A binder for this site on a DUF3802 family protein from Bacillaceae has to handle two kinds of chemistry at once. The target's helices present leucines, valines and isoleucines alongside charged aspartates, glutamate and arginines. Covering greasy side chains is generally favorable, but shutting water away from a charge is costly unless the binder offers a polar partner in return.

The target sequence is: MSGSITEAQQRFITRYSDLLKELEDVLAYVSECYIKDDTDIGDRLLRDVMAGILPYDPENMTIVSIFGDDPEALEVLGHFHDAALQAAQVEKLEDTGERMHLLHEILLACYKEWYTVVTRKKADLKTSAES

The starting binder is a nanobody: QVQLQESGGGLVQPGGSLRLSCTASESISGFIFIGWYRQISGKERELVARILLIGDPEDYSDSVKGRFTITRDNTKNTVYLQMNSLKRGDTAVYYCNALSTSDGTMGTIWGQGTQVTVSS

Computed backbone of the complex, before any changes:
């Protein structure tokens, strides 16, 4: 029973970590779109990807099962979630400069902190299963 | 629930060609990326090629650039990997993979894999 719960958490955190790594690639492509003045393409991609990531929030049952005893981790996720909410509204921004600021200074900054937390938890769950 | 089905794997001599197909059970319009990873025995899965469905940019690993070409046919919900000038080092299980938001949540989809064997 308890070993089964840990295994489910390990499977989720591994898949979620891989998902977050692919998200970084998508955000790099969004940045390329804005550099090339393909603003409509960048906006659609960013909006769609943010809509897909938003359900992994601080109240998500699986997230709470893994991180619920770590309020600092949930705060980092909260910052990333708030950044993703802003990014989902990217079409409302007026120019490319605002888009690049949102993408690099707000969203990617929060993403990097959250990704670090997630990869640390993945390593911790692996070590616990081995001991 | 979207499924990916690979076909086209098999045995081929060095220098030969194969074309892999990956067909989605539903429209691929909700996909972010679709493409191919491979797993060489004893190694971690690695990217081979993928295509972004908005704007159609292609991403290839360095080891396959110039030899492999990814294409898509939206009318068939299918992505193809044309593999030319195959080498023994290309022997692997090839997996179709997609990043999708089709069900309202971002997630990855994997096919079951198709074996490619390059041997004389």

Numbering runs sequentially along each chain, without an antibody scheme. All structures here are computed, and every gain or loss in binding is a prediction model's judgment of the interface, not a measurement.

In the starting model, the binder's CDR1 loop sets I32 against target V26, L45 and V49, and F33 against V26. In CDR2, R50 forms a salt bridge with target D25, while L52, L54's precursor I54, and P57 together cover target Y29, I41 and L45. In CDR3, T105 meets target Y56, and M106 lies among target L19, L23, V49, G52 and I53, its backbone hydrogen bonding to G52 and Y56. Each candidate is made from the best design so far, called the parent, and compared with it.

Candidate 1 carries I32Y+L99Q and gives a predicted loss. In the parent, binder I32 sits on a hydrophobic patch and L99 grazes target L19, E22 and V26. The edited binder cannot be placed reliably, so there are no new contacts to explain the result. The starting design stays.

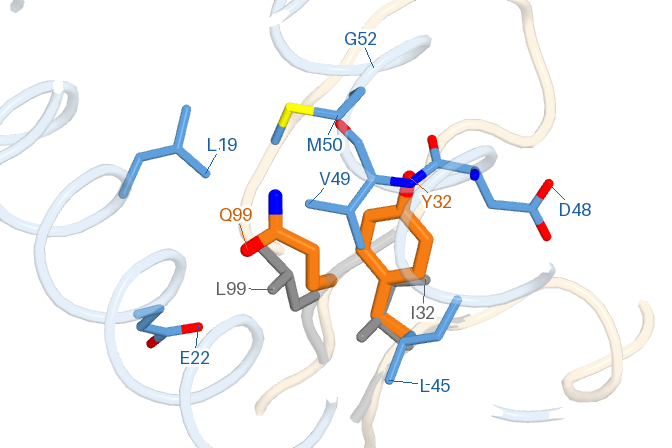
I32Y+L99Q is laid onto the parent's pose, with old side chains gray, new ones orange, and target residues including L19, E22, L45 and V49 blue. Each close-up shows one of several predicted models, with close polar atoms joined by dashes; the text counts only contacts that most of the models share.

With F33L+S100L, candidate 2 shows a large predicted gain. Where the binder's F33 rested on target V26, the smaller leucine only skims E22 and V26. Position 100 has no steady target contact before or after. Binder T108 now reaches target L19, while binder I32 and I54 let go of L45 and I41, respectively. Removing the ring may let the loops settle better, but neither edit is tested alone. This becomes the parent.

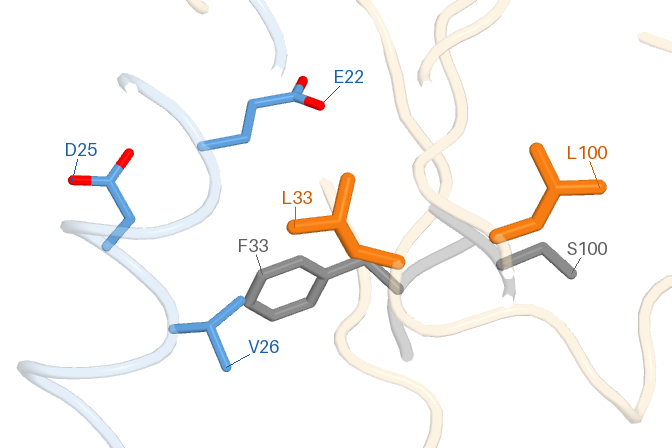
F33L+S100L is shown with target E22, D25 and V26.

Candidate 3 adds P57A+M106L, for a predicted gain. Alanine keeps the proline's contact with target Y29. Leucine retains methionine's contacts with target L19 and G52 and its backbone hydrogen bonds, but gives up V49 and I53. Meanwhile, binder L33 settles onto target V26 and binder L52 onto L45, so a better fit nearby may offset the shorter reach. Both edits are carried forward.

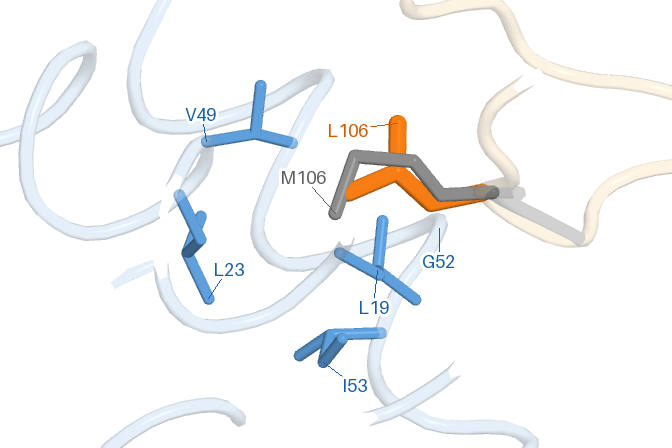
M106L sits among target L19, L23, V49, G52 and I53.

G55W+T108N, in candidate 4, brings a large predicted loss. Tryptophan leans on target I41, which glycine only brushed, while asparagine trades threonine's hold on target L19 for glancing contacts. The binder shifts, losing the contacts of its L33 and A57 with target V26 and Y29, and the hydrogen bond from its Y37 to target E22. The new contact seems poor compensation for that disruption, and the parent is kept.

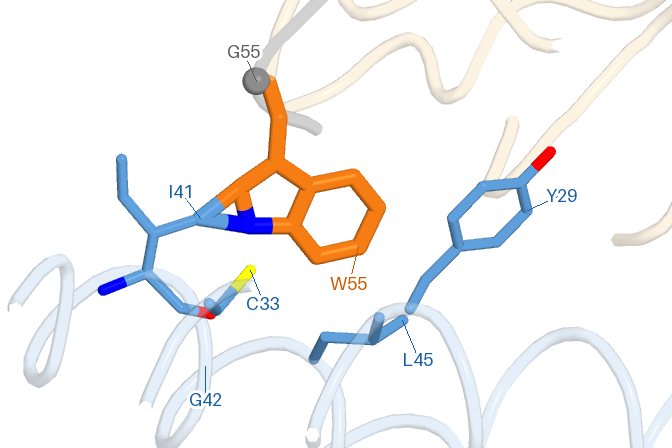
G55W is shown with target Y29, I41, L45 and their neighbors.

Candidate 5 combines A57S+T105P and comes out as a predicted loss. The more polar serine loosens alanine's contact with target Y29. Proline touches target P55 and Y56 just as threonine did, but binder N97 loses its hydrogen bond to target E22. Either the looser contact or a stiffer CDR3 could be responsible. Neither edit is kept.

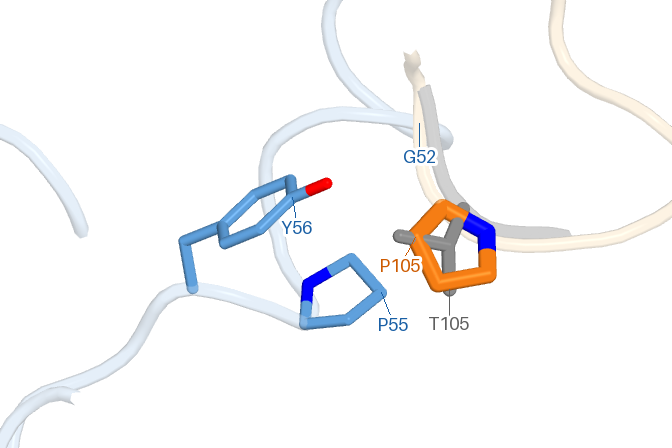
T105P appears beside target G52, P55 and Y56.

For candidate 6, A98I+T108N, the result is a large predicted loss. The parent's A98 lies just within reach of target E22, and its T108 rests on target L19. The candidate has no dependable docking position to compare. T108N has now accompanied large losses with different partners, which casts suspicion on it without isolating it. The parent stands.

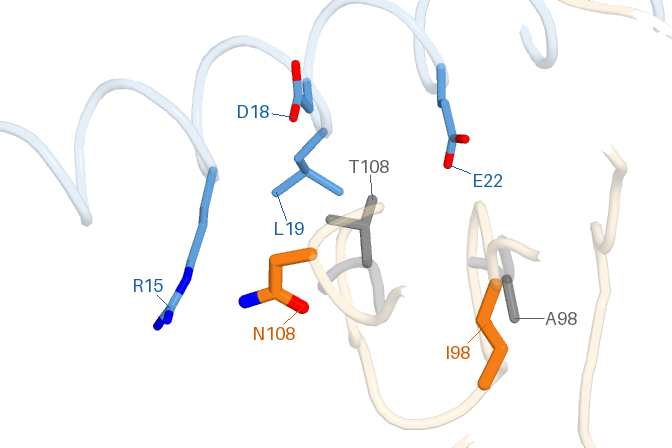
A98I+T108N is laid onto the parent's pose near target R15, D18, L19 and E22.

Candidate 7, A57S+D103G, leaves predicted binding about the same. Serine maintains the contact with target Y29 this time, and binder position 103 makes no lasting contact as either residue. This hints that T105P was the greater problem in candidate 5. The parent is unchanged.

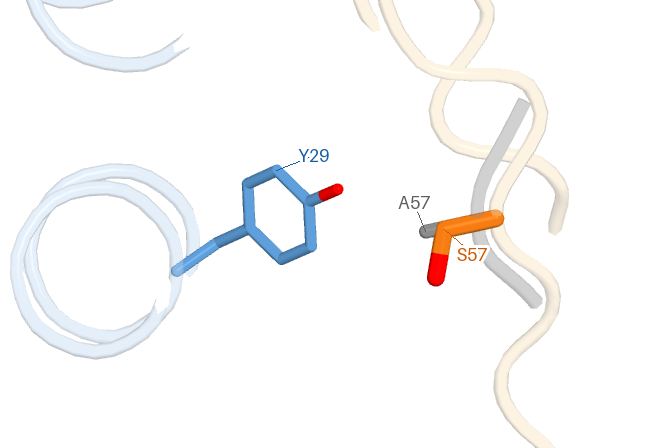
A57S is shown next to target Y29.

A98Y+T105K gives candidate 8 a large predicted loss. Tyrosine lacks even alanine's faint contact with target E22, while lysine preserves the contacts with target P55 and Y56. These small differences do not explain so large a drop, though a bulky residue at 98 might disturb the binder's own loop. Both edits are dropped.

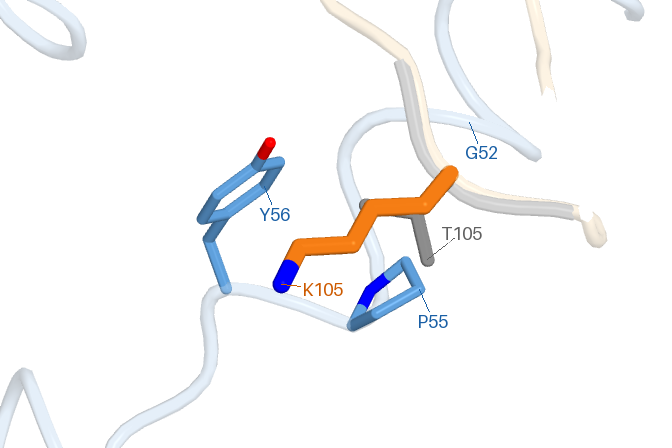
T105K appears with target G52, P55 and Y56.

Candidate 9 introduces I54L+G107Q and yields a predicted gain. The parent's I54 touched target L45, whereas leucine spans I41, R44 and L45. Glutamine at 107, like glycine, only grazes target L19 and Y56. Binder L99, L106 and T108 gain contacts with target E22, V49 and D18, respectively, although binder Y37 loses its hydrogen bond to E22. Leucine branches farther from the backbone than isoleucine and may fit this helix better, but the gain belongs to the pair. This is the new parent.

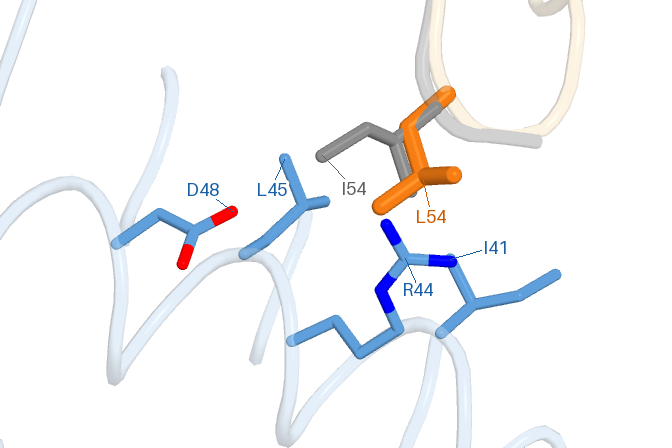
I54L faces target I41, R44, L45 and D48.

In candidate 10, L54S+L106F produces a large predicted loss. The parent's L54 covers target I41, R44 and L45, and its L106 fits against target L19, V49 and G52. Serine removes hydrophobic surface and phenylalanine may crowd its site, but without a trustworthy pose these remain guesses. The leucines stay.

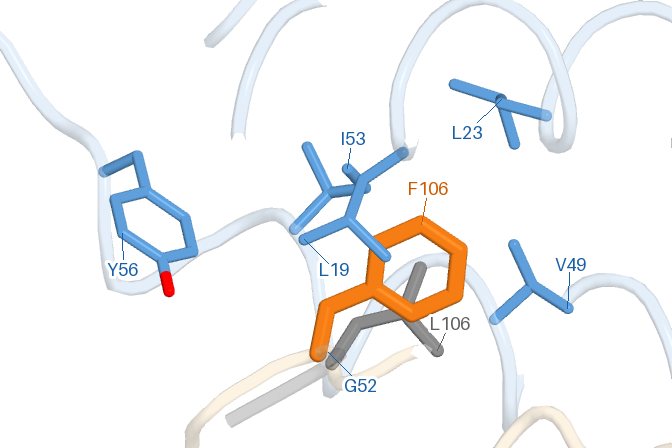
L106F is shown with target L19, V49, G52, Y56 and nearby residues.

Candidate 11 has L52F+L54P, with little predicted change. Binder position 52 moves from target Y29 and L45 to D25, V26 and Y29. Proline at 54 keeps target L45, gives up I41 and R44, and adds a backbone hydrogen bond to Y29. Binder I32 takes over from L33 at target V26, while binder L99 and W110 lose their packing against E22 and D18. The trades appear to cancel, and the parent remains.

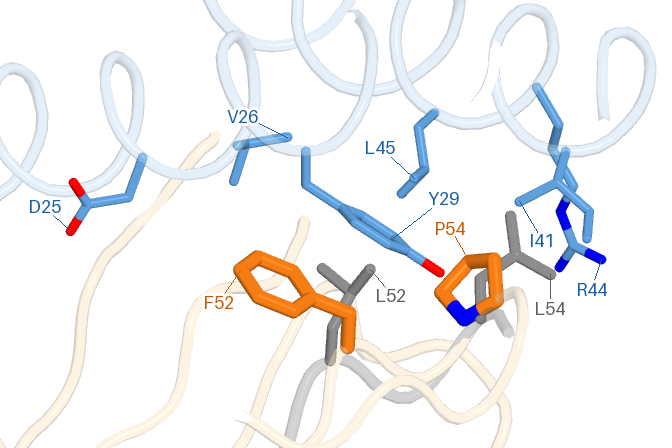
L52F+L54P is drawn with target D25, V26, Y29, I41, R44 and L45.

Q107F+T108H, candidate 12, registers a large predicted loss. Phenylalanine stays as peripheral as glutamine was. The parent's T108 lies against target R15, D18 and L19 and hydrogen bonds to E22, but histidine merely rests against E22. Binder N97 also loses its bond to E22, and binder L54 and L106 lose I41 and V49. New contacts to target E22 from binder L33 and R50, including a salt bridge, do not make up the difference. A ring may fit poorly at 108, and the parent is retained.

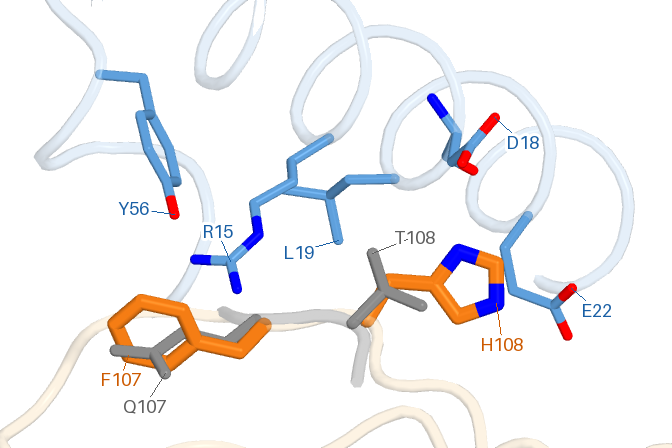
Q107F+T108H is shown with target R15, D18, L19, E22 and Y56.

Candidate 13 pairs I32F+S102E and is predicted to be roughly level with the parent. Phenylalanine extends isoleucine's contact with target V49 to L45 and D48, while position 102 still has no steady partner. Binder W110 loses its packing and hydrogen bond with target D18, perhaps offsetting the wider coverage. Neither edit is adopted.

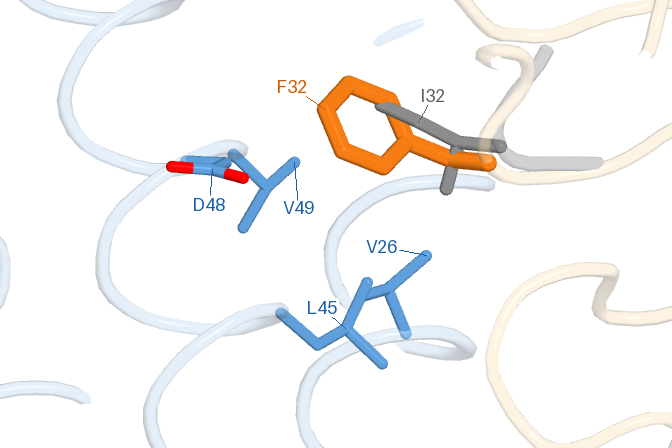
I32F appears near target V26, L45, D48 and V49.

With L33F+T105P, candidate 14 takes a large predicted loss. The restored phenylalanine touches target E22 as well as V26, and proline touches target P55 as well as Y56. Binder I32 gains L45, but W110 again separates from target D18. That separation was tolerated in candidate 13, so contacts alone do not explain the drop. The direction agrees with candidates 2 and 5, and the parent holds.

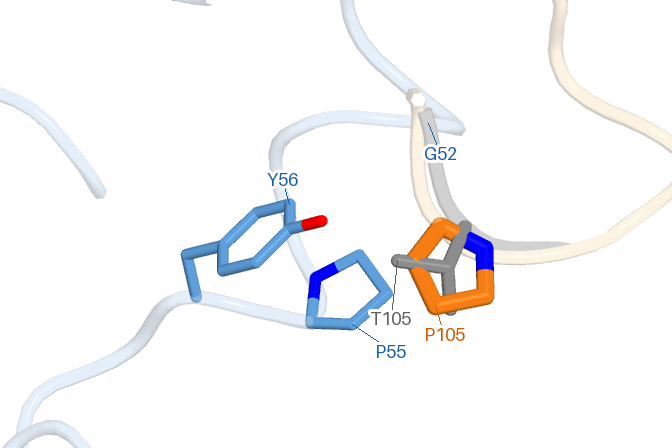
T105P is drawn alongside target G52, P55 and Y56.

Candidate 15, I32V+T108I, makes no clear predicted difference. Valine keeps target V49 and adds V26. Isoleucine at 108 lies against target D18, L19 and E22, without threonine's R15 contact or hydrogen bond. Target E22 instead gains a hydrogen bond from binder Y37 and a salt bridge from R50, while binder L52, L99 and W110 lose some packing. Isoleucine shares threonine's branching near the backbone, so shape may matter more here than the hydroxyl. The parent stays.

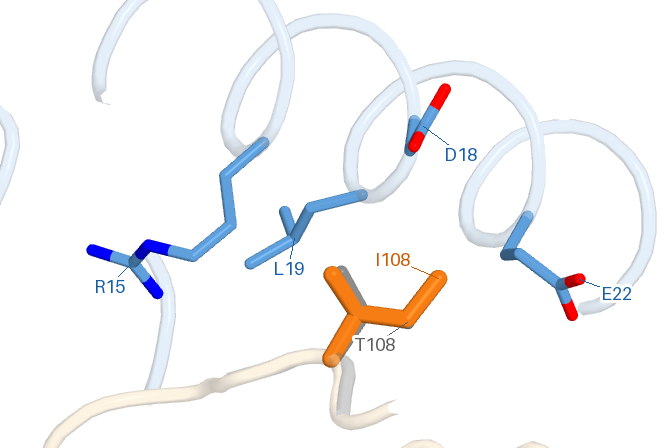
T108I is shown among target R15, D18, L19 and E22.

The best design overall is candidate 9, carrying F33L+I54L+P57A+S100L+M106L+G107Q. It has a confidently modelled interface and a large predicted gain over the start.

Its sequence is: QVQLQESGGGLVQPGGSLRLSCTASESISGFILIGWYRQISGKERELVARILLLGDAEDYSDSVKGRFTITRDNTKNTVYLQMNSLKRGDTAVYYCNALLTSDGTLQTIWGQGTQVTVSS

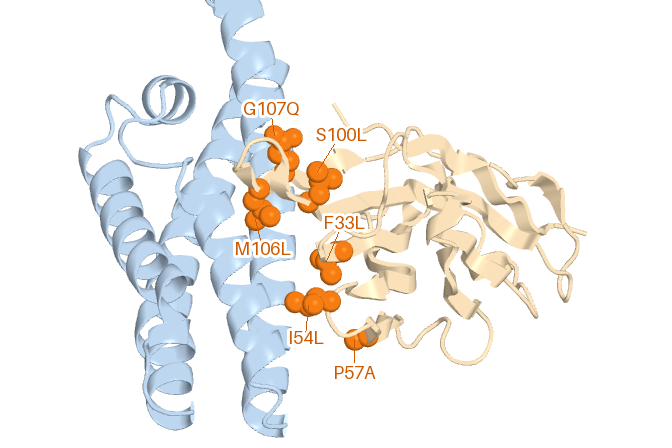
The final complex shows the target in pale blue and the binder in pale orange, with side chains that differ from the start as orange spheres.

Against this target, the predictions favor medium-sized aliphatic side chains over the hydrophobic surface: binder L33 on target V26, L54 across I41, R44 and L45, and L106 against L19, V49 and G52, with its backbone bonded to G52 and Y56. Binder I32 covers target V49, and binder L52 and A57 meet Y29. Positions 32 and 52 appear to tolerate phenylalanine, and 54 proline, without a clear benefit.

The favored design also supplies partners for the target's acids: binder R50 for D25, N97 and T108 for E22, and framework W110 for D18. Position 108 seems to suit threonine or the similarly branched isoleucine. Because edits come in pairs, the cautions are inferences, but the predictions lean against asparagine or histidine at 108, bulk at 98, proline at 105, phenylalanine at 33, and the combinations L54S+L106F, I32Y+L99Q and G55W+T108N. They favor side chains that fit while leaving the rest of the interface seated.